# Reading a minibinder interface on a DinB-like protein

The starting design is a 68-residue minibinder that rests its second and third helices, and the loop between them, against a DinB-like domain-containing protein from Bacillales. All structures and binding effects here come from computational prediction, not laboratory measurement.

Target: MSLHPMVLSAKKMIREAFEGPVIPVKETAFTNREASSGIFGVLENLSPEKASQDVNGTTAAAHIDHIRYYIWGTNELLKTNKLPEMNWEQSWRIDSVDEAQWNKIKAELHKEYDFLMGEVEKIKSIDVHTNEVLGSLAHSAYHLGAVKQMLKALEK

Starting design: NKEEFEKILQLLEDAKDSPDASKLAQIALAMYLKLASQGELTHEEFEEYNRIFVKALMEVDINYKEKN

Binder helix 2 runs from the target's Met6 and Ser9 across a nonpolar patch formed by Met13, Phe30, Leu137 and Ala138. Helix 3 returns from the target's Tyr142 toward its Asn131, Ile126 and His4. Each mutant edits the best binder so far, called the incumbent.

## 1. F46L

Binder Phe46, in helix 3, lies against target Ala138, His139 and Tyr142. With leucine there, the mutant is predicted to bind more weakly and is dropped. It cannot be placed reliably on the target; leucine probably cannot replace the ring's broad packing surface.

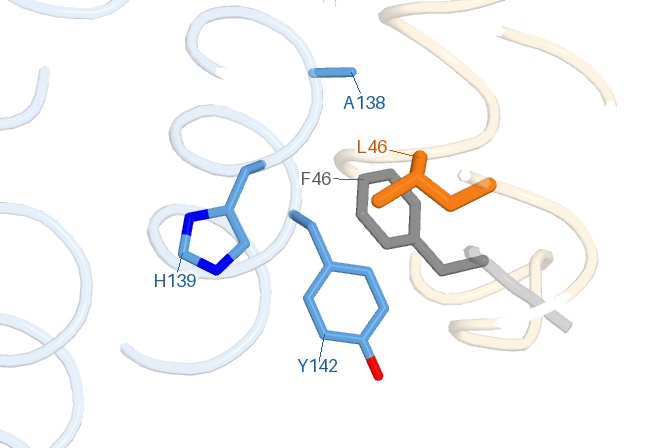
F46L beside target Ala138, His139 and Tyr142, with the old side chain gray, the new one orange and target residues blue. Throughout, dashed lines are the polar contacts of just the one model drawn; a bond that most other predictions lack is treated as absent in the text.

## 2. V54Q

Binder Val54, farther along helix 3, rests on target Asn131. Glutamine leaves predicted binding about the same, so the incumbent stays. The polar side chain only grazes target Asn131, Leu134 and Gly135, apparently finding no useful partner.

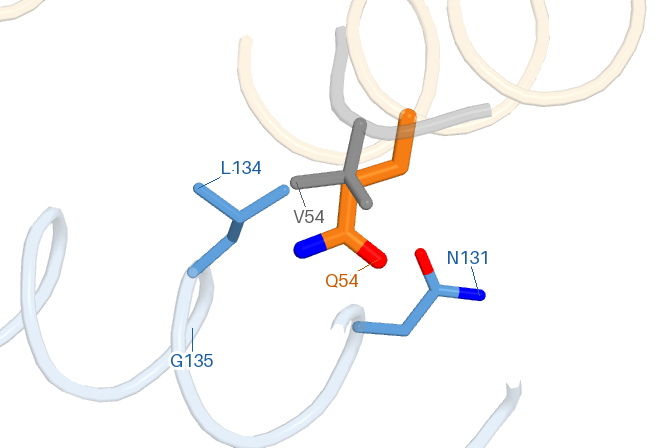
V54Q near target Asn131, Leu134 and Gly135.

## 3. L33I

Binder Leu33 reaches from helix 2 to target Met13, Phe30, Leu137 and Ala138. The isoleucine mutant is predicted to bind more weakly, and leucine stays. No dependable arrangement emerges for the complex. Since these residues are isomers, the patch seems sensitive to shape as well as hydrophobicity.

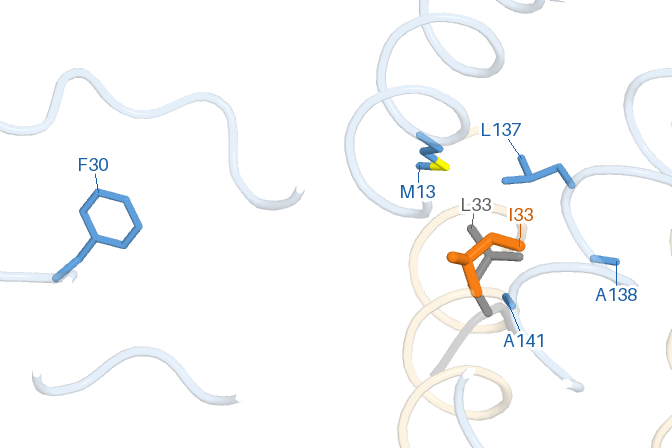
L33I among target Met13, Phe30, Leu137 and Ala138.

## 4. A25M

Binder Ala25, in helix 2, touches target Met6. Methionine is predicted to bind about equally well and is not kept. It still meets only Met6, so its length seems unused. Elsewhere, binder Ser37 gains a backbone hydrogen bond with target Ala141, while binder Asp61 loses its bond to target His4.

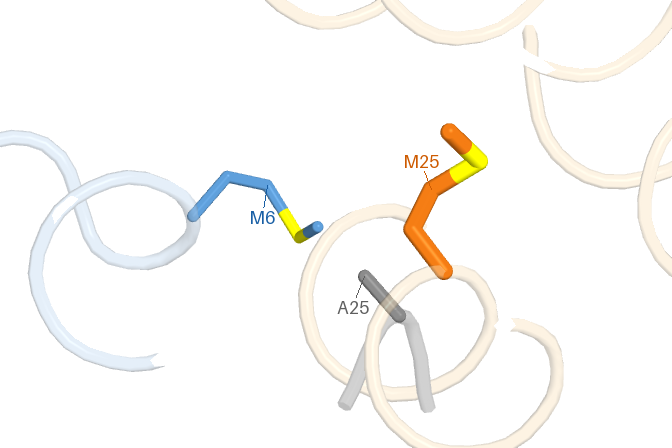
A25M beside target Met6.

## 5. L29A and L33V

Both edits shorten helix 2 side chains: Leu29 touches target Met13, and Leu33 spans the nonpolar patch. The mutant is predicted to bind far more weakly and is discarded. Its placement is uncertain. Lost nonpolar packing is the likely cause, though the two edits' shares cannot be separated.

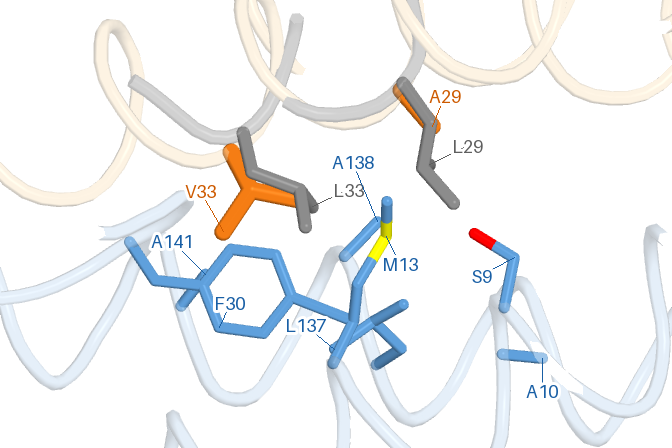
L29A and L33V near target Ser9, Met13, Phe30 and Leu137.

## 6. A36I

Binder Ala36, late in helix 2, scarcely reaches target Ala141 and Tyr142. With isoleucine, the design is predicted to bind far more tightly and becomes the incumbent.

Ile36 settles against target Ala138, plausibly filling space that alanine's methyl group leaves empty. At the other end of the interface, binder Ile62 now touches target His4, and binder Asp61 loses hold of target His4 and Ile126.

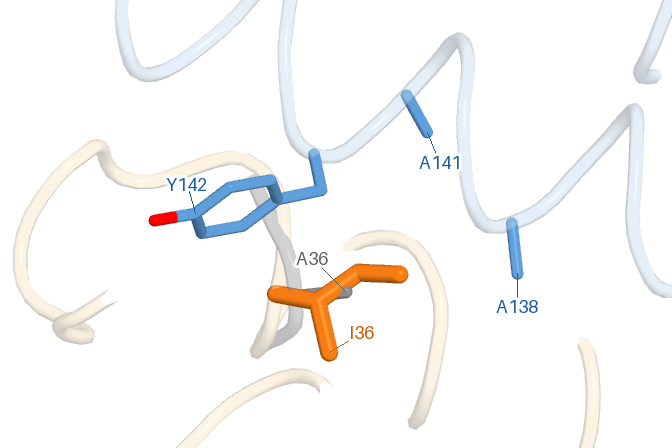
A36I beside target Ala138, Ala141 and Tyr142.

## 7. D61L

Binder Asp61, in helix 3, now has no steady partner. The leucine mutant is predicted to bind more tightly and takes over as incumbent.

Leu61 lies against target Met6 and Ile126, nonpolar neighbors that probably suit it better than a charged carboxylate, which is costly to remove from water. Binder Met58 also gains contact with target Asp127, while binder Ile62 leaves target His4.

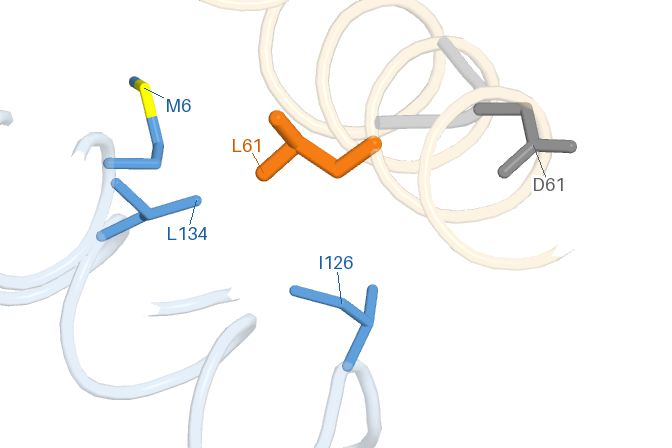
D61L near target Met6, Ile126 and Leu134, with the old binder laid onto the new pose.

## 8. A30V

Binder Ala30, in helix 2, brushes target Met13, Ala29 and Phe30. Predicted binding hardly changes with valine, so alanine stays. Val30 presses on target Met13 and Ala29, but binder Leu29 loses target Met13 and binder Leu33 loses target Ala138. The gains and losses may cancel.

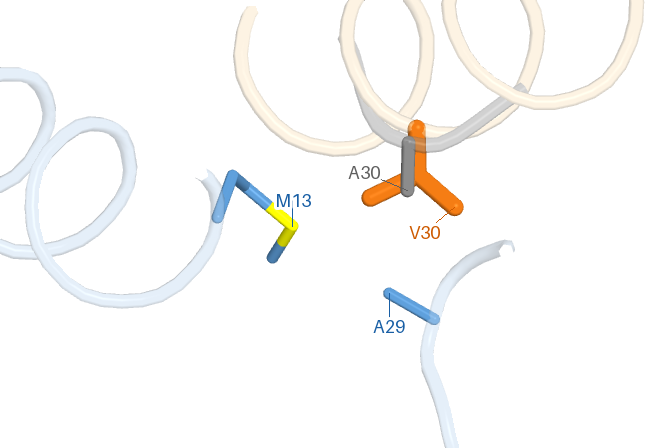
A30V beside target Met13 and Ala29.

## 9. I36M

Methionine replaces binder Ile36, which sits on target Ala138. This mutant is predicted to bind more weakly, and the incumbent holds. Met36 contacts target Ala141 and Tyr142 instead, suggesting that a long, flexible chain fills the space by Ala138 less well than a compact, branched one.

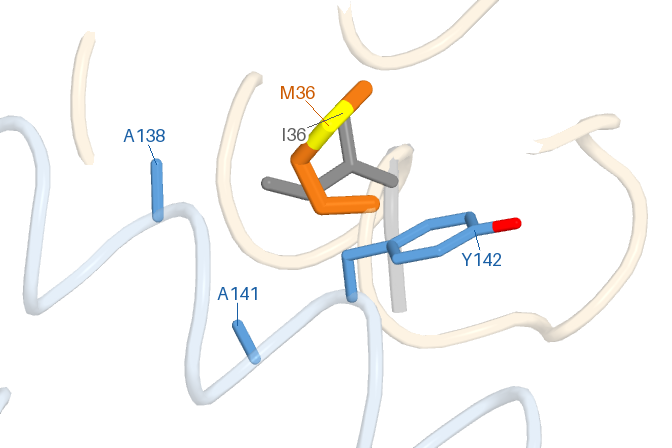
I36M near target Ala138, Ala141 and Tyr142.

## 10. G39P

Gly39, in the binder's connecting loop, skims target Gly145, Ala146 and Gln149. With proline, the design is predicted to bind far more weakly, so glycine remains.

Pro39 touches target Gln149, but binder Gln38 loses its backbone hydrogen bond to that residue. Binder Lys34 and Ser37 also part from target Phe30 and Ala141, respectively. Proline's ring likely prevents a turn that flexible glycine allows.

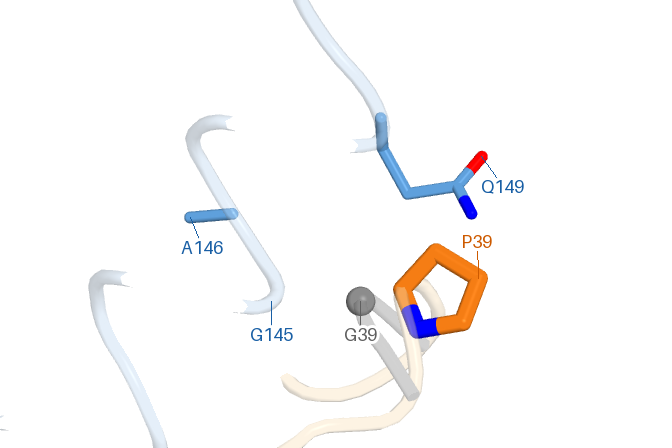
G39P beside target Gly145, Ala146 and Gln149.

## 11. I36Y

Tyrosine takes the place of binder Ile36 against target Ala138. The result is predicted to bind far more weakly and is set aside. Tyr36 touches both Ala138 and Tyr142 of the target, so contacts alone do not explain the loss. Its rigid ring may be too bulky here.

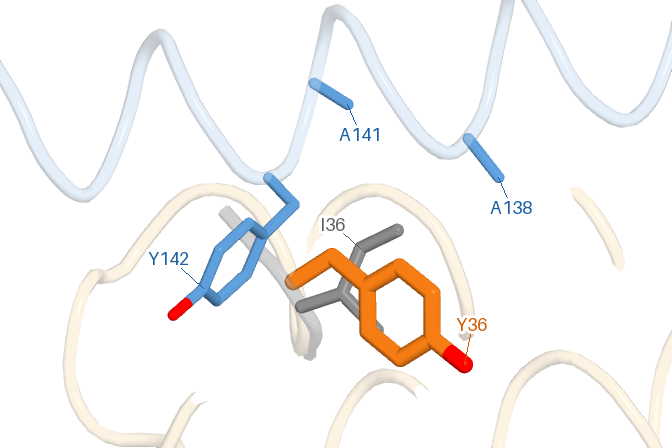
I36Y among target Ala138, Ala141 and Tyr142.

## 12. Q26S

Binder Gln26, in helix 2, lies along target Met6 and Ser9. Serine makes no appreciable difference to predicted binding and is not adopted. It hydrogen-bonds to target Ser9, while binder Ser22 and Ala25 pick up target Pro5 and Met6, respectively, perhaps compensating for the shorter chain.

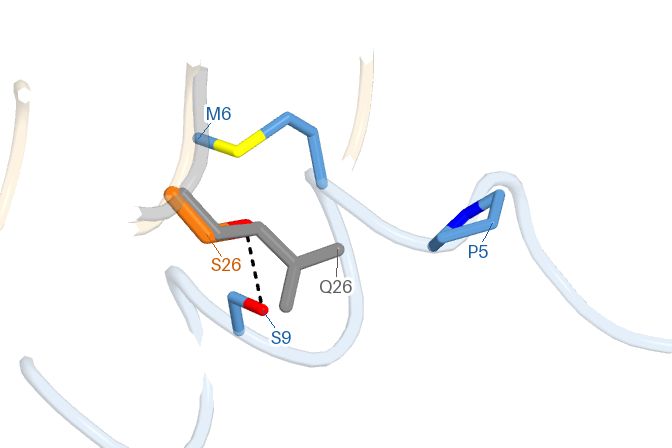
Q26S near target Pro5, Met6 and Ser9.

## 13. L33A

This edit trims binder Leu33, which contacts target Met13, Phe30, Leu137 and Ala138, to a methyl group. The mutant is predicted to bind far more weakly and is dropped.

Ala33 retains only target Phe30, which binder Lys34 no longer touches. New contacts from binder Ala25, Gln26 and Ile36 apparently cannot make up for a gap at the interface's center.

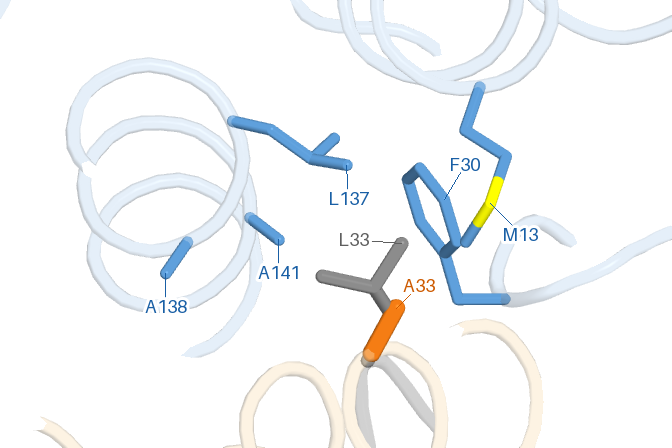
L33A among target Met13, Phe30, Leu137 and Ala138.

## 14. L41I

Binder Leu41, in the loop, makes a backbone hydrogen bond to target Tyr142. Isoleucine is predicted to bind about as tightly, leaving the incumbent in place. The bond survives, as backbone interactions often do after side-chain edits, and added packing on Tyr142 seems to contribute little.

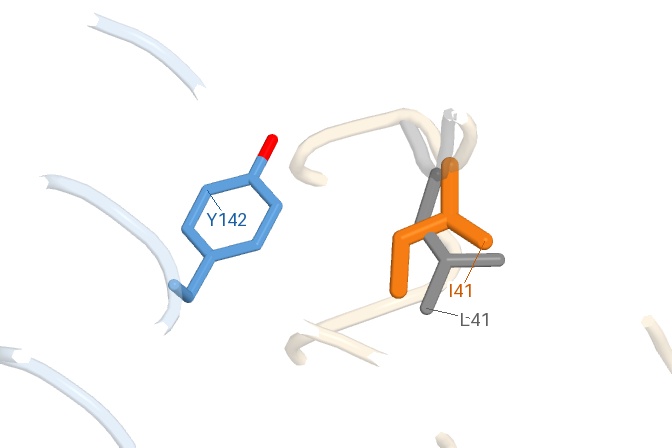
L41I beside target Tyr142.

## 15. Q26I and V54L

Binder Gln26 touches target Met6 and Ser9, while binder Val54 now only grazes target Asn131. The double mutant is predicted to bind more tightly, and both edits enter the incumbent.

Ile26 covers target Pro5, Met6 and Ser9, and Leu54 reaches target Leu134. This nonpolar packing presumably outweighs the contacts lost between binder Leu29 and target Leu137, and between binder Met58 and target Ile126 and Asp127. This mutant alone cannot apportion the credit.

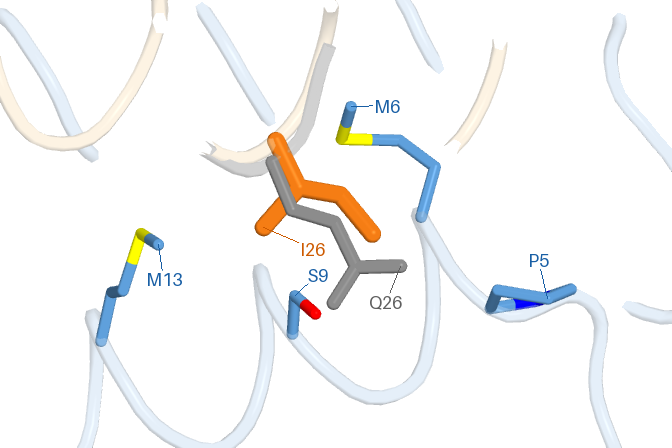
Q26I near target Pro5, Met6, Ser9 and Met13.

## 16. I26T

Binder Ile26, against target Pro5, Met6 and Ser9, becomes the smaller, more polar threonine. Predicted binding is essentially level, and isoleucine stays. Thr26 keeps only Ser9, while binder Leu57 picks up target Met6, possibly offsetting the loss.

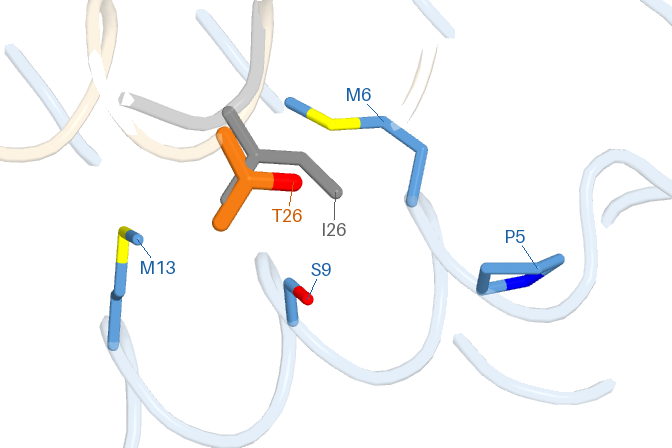
I26T beside target Pro5, Met6, Ser9 and Met13.

## 17. I26Q

Restoring glutamine in place of binder Ile26, on target Pro5, Met6 and Ser9, isolates V54L. The mutant is predicted to bind about as well as the incumbent, which is retained.

Gln26 touches target Met6 and Ser9; binder Leu57 gains target Met6, and binder Met58 regains target Asp127. Because the advantage persists without Ile26, Leu54 probably supplies most of mutant 15's gain.

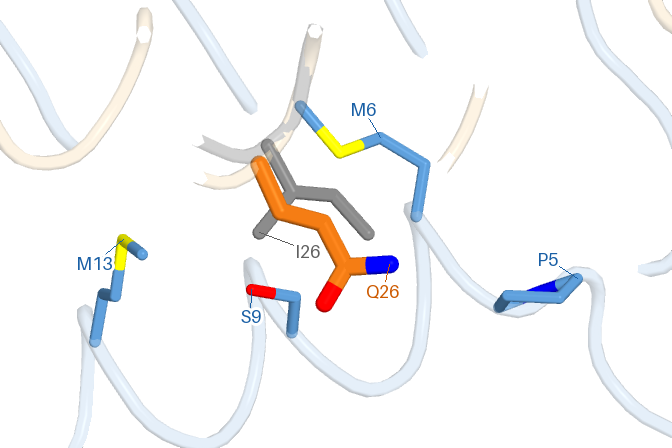
I26Q near target Pro5, Met6, Ser9 and Met13.

## 18. I26E

Glutamate puts a negative charge where binder Ile26 meets target Pro5, Met6 and Ser9. Predicted binding is again about the same, and the incumbent stands.

Glu26 contacts and hydrogen-bonds to target Ser9 and forms a salt bridge with target Lys12. Binder Leu29 regains target Leu137, and binder Met58 and Ile62 touch target Ile126. The polar bonds may merely repay the cost of displacing water.

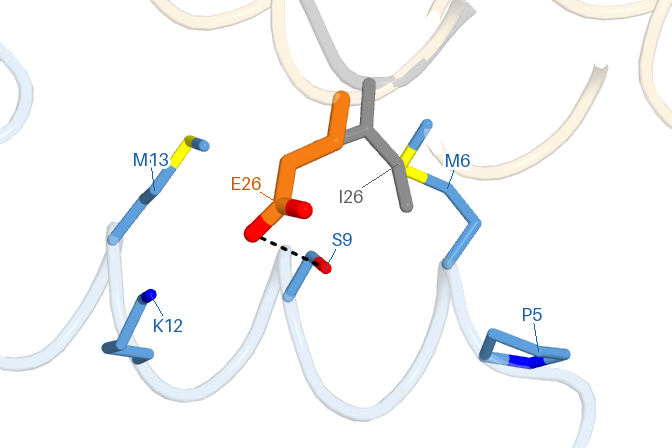
I26E beside target Pro5, Met6, Ser9 and Lys12.

## What this target wants from a binder

The best design is mutant 15, carrying Q26I, A36I, V54L and D61L. Its interface is modelled with confidence, and it is predicted to bind far more tightly than the start.

Final design: NKEEFEKILQLLEDAKDSPDASKLAIIALAMYLKLISQGELTHEEFEEYNRIFLKALMEVLINYKEKN

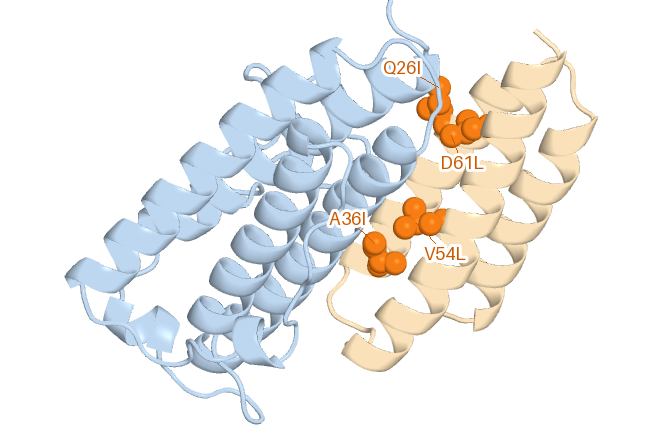
The final complex, with the target pale blue, the binder pale orange and side chains that differ from the start as orange spheres.

The predictions favor well-fitted nonpolar side chains. At the center, they favor binder Leu33 on the target's Met13, Phe30, Leu137 and Ala138 patch, aromatic Phe46 against target His139 and Tyr142, and medium-sized, branched Ile36 on target Ala138. Along helix 3, they favor Leu61 against target Met6 and Ile126, and probably Leu54 against target Leu134.

Binder position 26 tolerates nonpolar, polar and negatively charged residues, and the edits tried at 25, 30 and 41 change little. The predictions argue against shrinking or reshaping Leu33, trading Phe46's ring for leucine, leaving aspartate at 61, putting alanine, methionine or tyrosine at 36, and stiffening the loop with proline at 39.